The surface that this binder covered on the bacterial protein TnpV was a short helical stretch, with lysines toward one end and a pair of methionines among small side chains toward the other. The binder was a helical miniprotein of 81 residues. All structures and binding outcomes came from prediction, and none was measured.

Target sequence: MMELAYTMQGDYLIPDLVLPEEEMHIGKYGMLRKAYLKNHRKGTYASLMMSGKLNGHLKEIDRISKERIEMITAKLLEYNPAPGKTIDPMGWAGHMNNLRHSAEESVLTELVYN

Starting binder: SRREEHLRRILRLLKRLKAIFREFFRVGEEADPGDPDADAELERKIAILVQDARQIQVLIALSGSEAARQQFESYLESKMQ

The predicted pose of the binder on its target:
């Protein structure tokens, strides 16, 4: 965990090339989950650290979160169609962004901030 | 025996680990969220807990005791909340 731009593969240190190490390793939702555990579930955080299972848990939360966001976004789009992308590209982009944010909020509540 | 010596050392380390973990929970309960002094203290206690847990796992492997291993893993699971 010292610096020098390390990659977190287990406990060993590998020089890296200026990449955001931890986010690339555990992903966005893994980082949010880690922060949540550290701040609001400290006993769970300490237990996962002591058992060596923290990184595996964080990677799994990120994987499942991304899958569920995609699934919920597709379902929301089925019931709430977007404007035609060619005719109204800004409306289309805003609609898709709104659906994704709605899906993300649901997943954060159910999986990440739990 | 050597196995008994490892098991006695596991019990001593486990007593220390449990005491540090109780203090960790006490500090976490008393601190305001975001207090940097409390956060630093909790991080120091986690580092000690991880070091002690790894040492306990080494001694469990040297002892060959499956019962000690299951007991330690069960203890750690009981703290997840």

Each mutant was made from the baseline, meaning the best binder so far, and its mutations were kept only if it became the new baseline.

## Glu77 to Arg

Binder Glu77, on helix 3, only grazed target Ser47. The Arg mutant was predicted to perform far worse than the baseline. It could not be placed reliably on the target, a loss that so faint a contact did not explain.

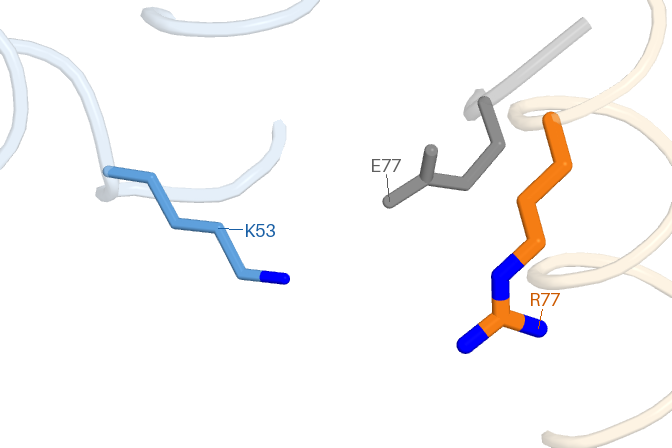
Glu77 to Arg, overlaid on the baseline pose, with the old side chain gray, the new one orange and target Lys53 blue. Each close-up shows one of several predicted models, with close polar atoms joined by dashes; the text goes by what most predictions agree on, which may be fewer bonds.

## Asp39 to Glu

Binder Asp39, on helix 2, had no lasting contact with the target. Lengthening it to Glu seemed to hurt predicted binding badly. No dependable pose emerged, and the contacts offered no reason.

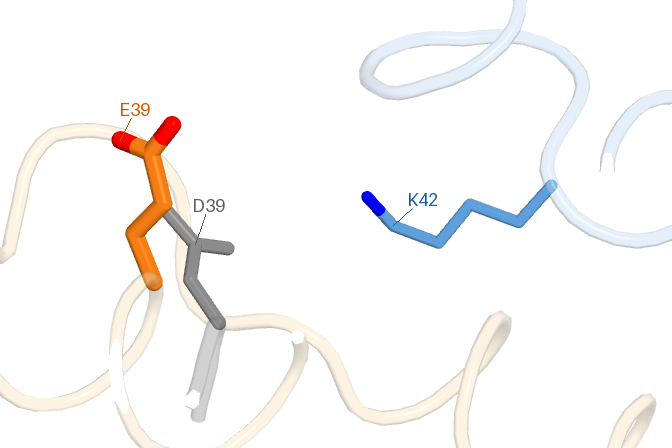
Asp39 to Glu, overlaid on the baseline pose, with target Lys42.

## Ala53 to Tyr

Binder Ala53, on helix 2, rested against target Met50. With Tyr there, binding was expected to be reduced. The pose became uncertain, perhaps because the ring could not fit where a methyl group had sat.

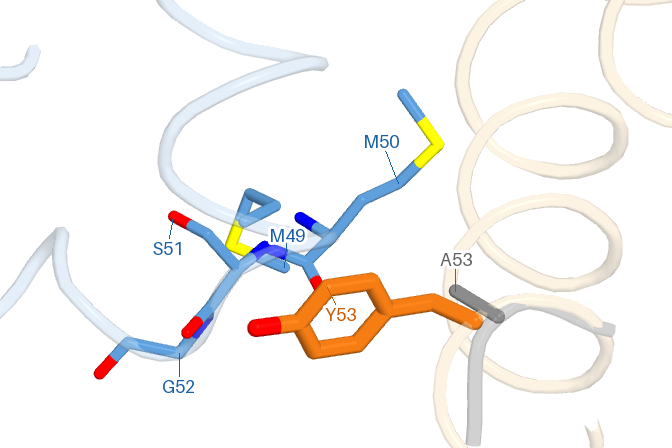
Ala53 to Tyr, overlaid on the baseline pose, with target Met49 through Gly52.

## Leu76 to Ala

Binder Leu76, on helix 3, lay against target Met50 and Ser51 and shared a backbone hydrogen bond with target Ser47. Calculations indicated that Ala strongly disfavored complex formation. No convincing pose remained, probably because Ala was too short to cover the methionine.

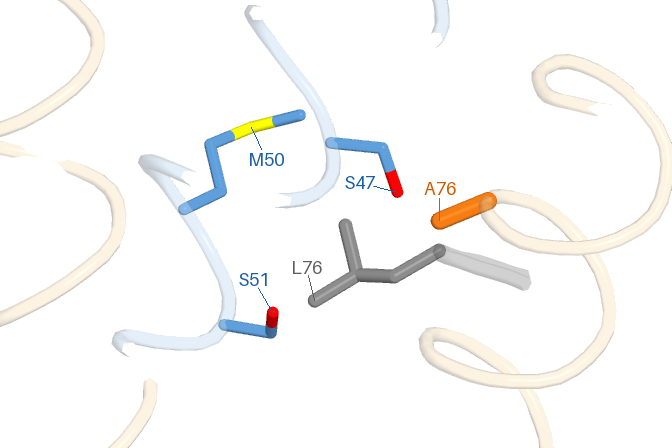
Leu76 to Ala, overlaid on the baseline pose, with target Ser47, Met50 and Ser51.

## Phe24 to Tyr

Binder Phe24, on helix 1, touched target Lys42 and Ala46. The Tyr mutant performed far better in the predictions and became the baseline. Its ring kept both contacts, and it gained a hydrogen bond to the backbone of target Lys42, while binder Ile46 picked up target Ala46. The added hydroxyl likely anchored a ring that already fitted.

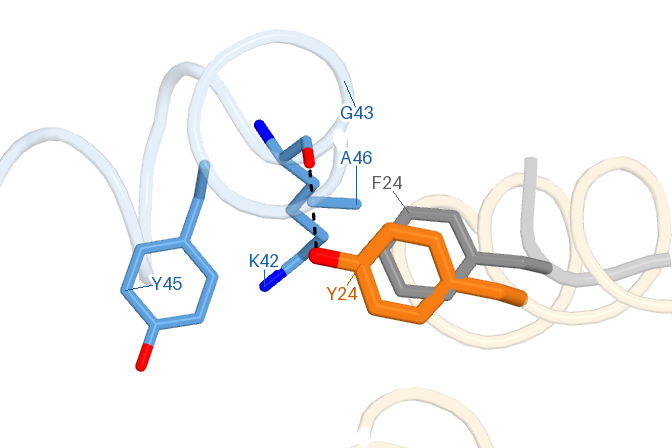
Phe24 to Tyr, with target Lys42, Gly43, Tyr45 and Ala46.

## Lys79 to Leu and Met80 to Gln

On helix 3, binder Lys79 brushed target Gly43, Thr44 and Ser47, while binder Met80 pressed against target Thr44, Ser47 and Leu48. Changing them to Leu and Gln seemed to help predicted binding, and both joined Tyr24 in the baseline.

Leu79 added a light touch on target Met50. Gln80 gave up target Leu48 but formed a hydrogen bond with target Ser47, whose hydroxyl plausibly suited an amide. This mutant alone could not divide the credit.

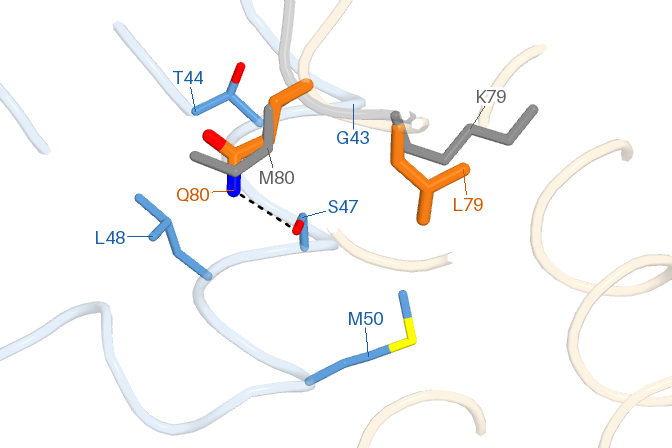
Lys79 to Leu and Met80 to Gln, with target Thr44, Ser47, Leu48 and Met50.

## Glu77 to Gln

Binder Glu77 still scarcely reached target Ser47. With Gln in its place, predicted binding was maintained, so the baseline stood. The contact stayed faint, suggesting that the negative charge was dispensable.

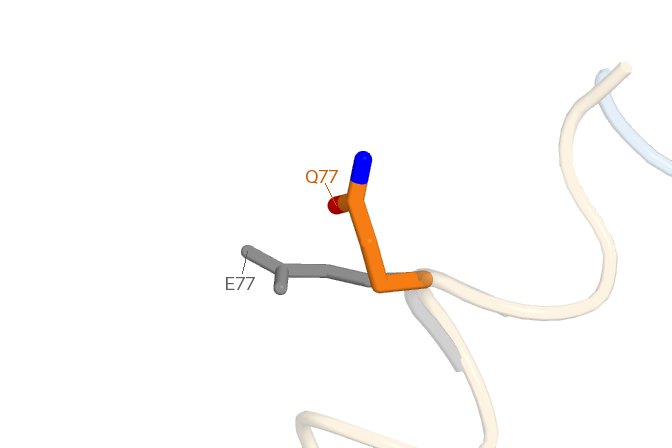
Glu77 to Gln, with no target residue near enough to draw.

## Leu79 to Gln

Binder Leu79 skimmed target Gly43, Thr44, Ser47 and Met50. Calculations indicated that Gln disfavored complex formation. It no longer reached target Met50, and binder Gln80 lost its hydrogen bond as other contacts rearranged. A nonpolar side chain here may have helped to seat its neighbor.

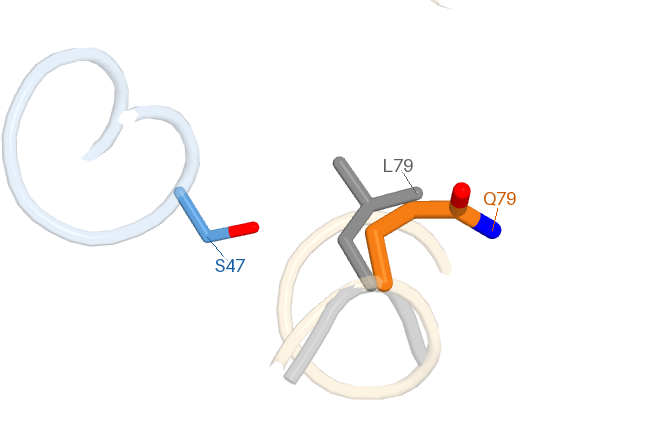
Leu79 to Gln, with target Ser47.

## Leu49 to Lys and Leu76 to Tyr

Binder Leu49, on helix 2, shared target Met50 with binder Leu76, which also met target Ser47 and Ser51. The mutant carrying Lys and Tyr was predicted to perform far worse than the baseline. It had no trustworthy pose. A charge beside the methionine, an oversized ring or both could have been responsible.

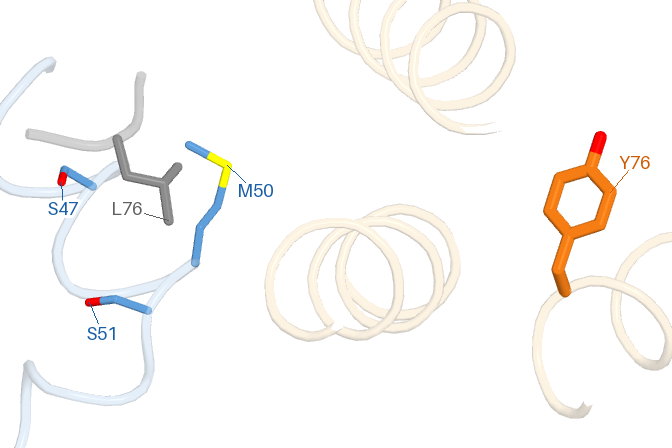
Leu76 to Tyr, overlaid on the baseline pose, with target Ser47, Met50 and Ser51.

## Phe21 to Leu

Binder Phe21, on helix 1, covered target Gly43 and Ala46. The change to Leu seemed to make little difference to predicted binding. Leu21 met target Met50 instead, and binder Phe25 took over target Gly43, which may have compensated.

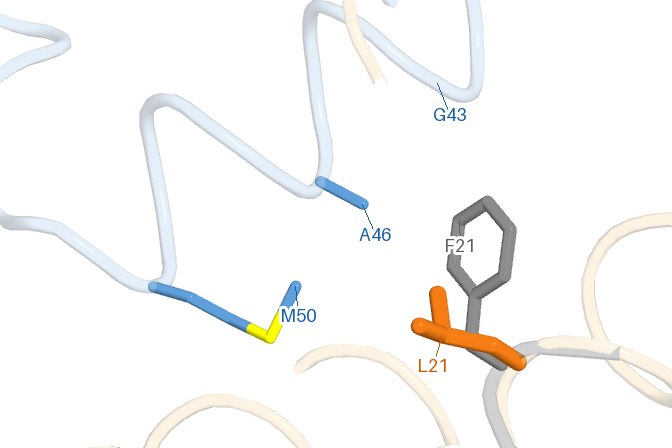
Phe21 to Leu, with target Gly43, Ala46 and Met50.

## Tyr24 to Glu and Leu49 to Gln

Binder Tyr24 held target Lys42 and Ala46, and binder Leu49 touched target Met50. With Glu and Gln substituted, binding was expected to be greatly reduced. Gln49 still reached the methionine, but Glu24 made no stable contact. The lost ring and hydrogen bond were the likelier cause, although neither mutation was tested alone.

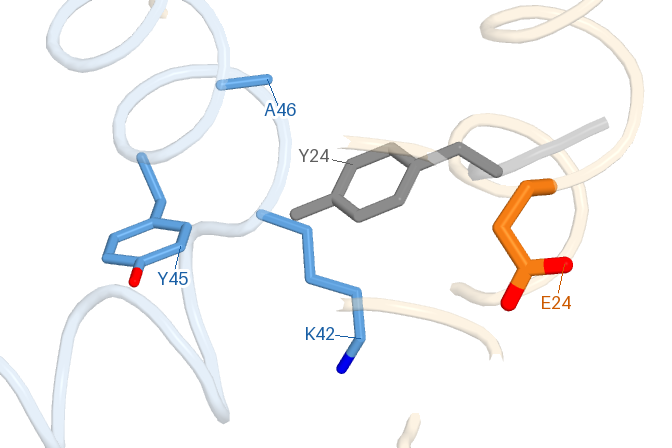
Tyr24 to Glu, with target Lys42, Tyr45 and Ala46.

## Phe21 to Tyr

Binder Phe21 lay over target Gly43 and Ala46. Calculations indicated that Tyr was about neutral toward complex formation. The ring kept the same partners, and its hydroxyl, unlike that of binder Tyr24, apparently found no hydrogen bond to the target.

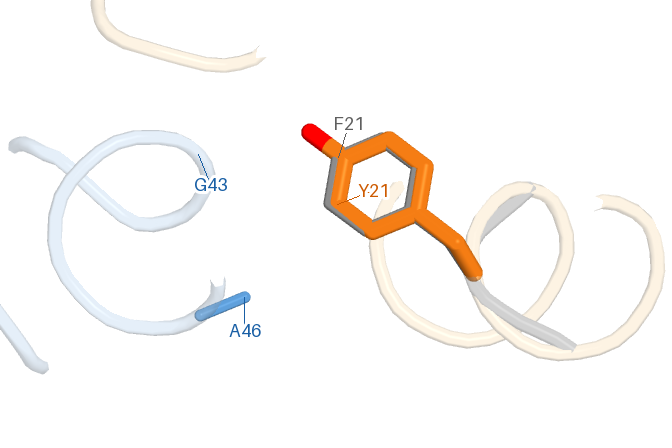
Phe21 to Tyr, with target Gly43 and Ala46.

## Tyr24 to Glu and Leu42 to Lys

Binder Tyr24 met target Ala46 and bonded to the backbone of target Lys42, a residue that binder Leu42 only brushed. The mutant with Glu and Lys performed far worse than the baseline in the predictions.

Glu24 again had no steady partner, the new lysine leaned on target Lys42, and the pose shifted. Binder Asp39 gained a salt bridge to target Lys42, while binder Glu43 lost its bridge to target Lys38 and binder Leu76 lost its backbone hydrogen bond. The new contacts apparently could not offset the losses.

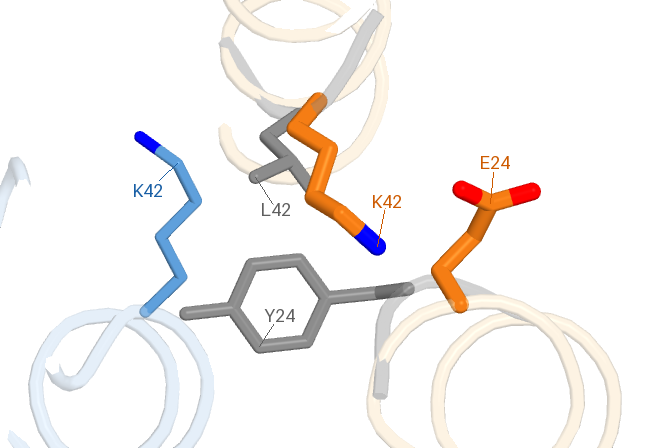
Tyr24 to Glu and Leu42 to Lys, with target Lys42.

## Ile46 to Val

Binder Ile46, on helix 2, sat against target Tyr45 and Ala46. Trimming it to Val seemed to leave predicted binding much as it was. Val exchanged target Ala46 for target Met49, presumably an even trade of nonpolar contacts.

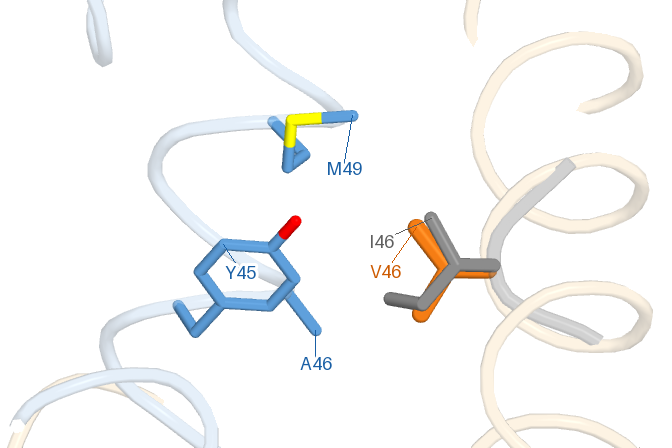
Ile46 to Val, with target Tyr45, Ala46 and Met49.

## Leu76 to His

Binder Leu76 covered target Met50 and Ser51, beside its backbone bond with target Ser47. With His there, predicted binding was sharply reduced. His76 hydrogen-bonded to target Ser47 but left the other two residues, and binder Leu17 also lost target Met50. Polar bonding seemed a poor substitute for burying that methionine.

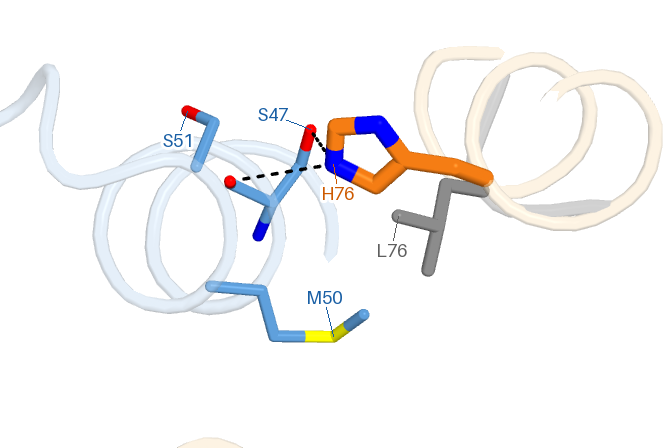
Leu76 to His, with target Ser47, Met50 and Ser51.

## Ile46 to Leu

Binder Ile46 contacted target Tyr45 and Ala46. Calculations indicated that its isomer Leu was roughly neutral toward complex formation. Leu kept both partners and added target Met49, while binder Phe25 lost target Lys42. The site appeared to tolerate several aliphatic shapes.

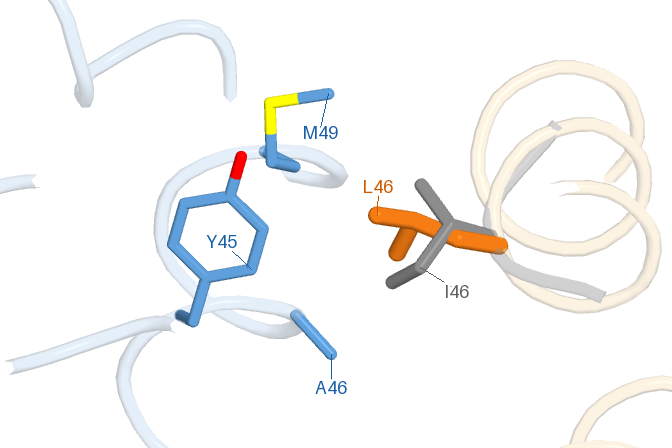
Ile46 to Leu, with target Tyr45, Ala46 and Met49.

## Phe21 to Ser and Val50 to Leu

Binder Phe21 rested on target Gly43 and Ala46, and binder Val50, on helix 2, touched target Met49. The mutant with Ser and Leu was predicted to perform worse than the baseline.

Leu50 kept its partner, but Ser21 only grazed target Met50, and binder Tyr24 lost both its hydrogen bond and its contact with target Ala46. A large side chain at binder position 21 may have supported Tyr24, though an effect of Leu50 could not be excluded.

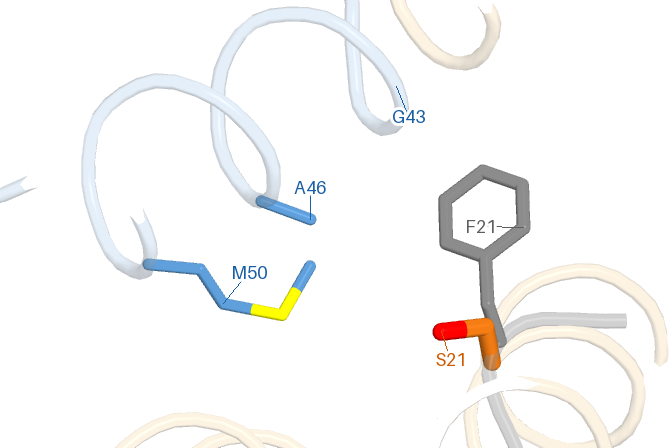
Phe21 to Ser, with target Gly43, Ala46 and Met50.

## What the predictions favored

The best design carried Phe24 to Tyr, Lys79 to Leu and Met80 to Gln. It ranked far above the start, with a confidently predicted interface.

Final binder: SRREEHLRRILRLLKRLKAIFREYFRVGEEADPGDPDADAELERKIAILVQDARQIQVLIALSGSEAARQQFESYLESLQQ

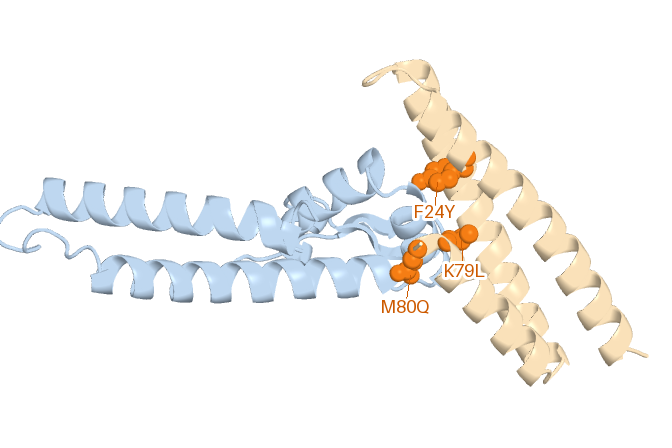
The final complex, with the target pale blue, the binder pale orange and the side chains that differ from the start as orange spheres.

The predictions favored a nonpolar surround for target Met50, supplied by binder Leu17, Leu49, Ala53 and Leu76. Leu did far better at position 76 than Ala or His, and the small Ala did better at 53 than Tyr. Nearby, binder Ile46 and Val50 covered target Tyr45, Ala46 and Met49, with Val or Leu serving about as well at 46.

The favored polar contacts accompanied packing. Binder Tyr24 combined a well-seated ring with a bond to the backbone of target Lys42, and binder Gln80, with Leu79 beside it, bonded to target Ser47. Binder Glu43 supplied a salt bridge to target Lys38, though it was never varied. Binder position 21 accepted Phe, Leu or Tyr.

The predictions argued against uncovering or crowding target Met50, putting Gln at binder position 79, and combinations that removed the ring at 24 or the bulk at 21. They also disfavored binder Arg77 and Glu39, so even positions with little target contact were not free to change.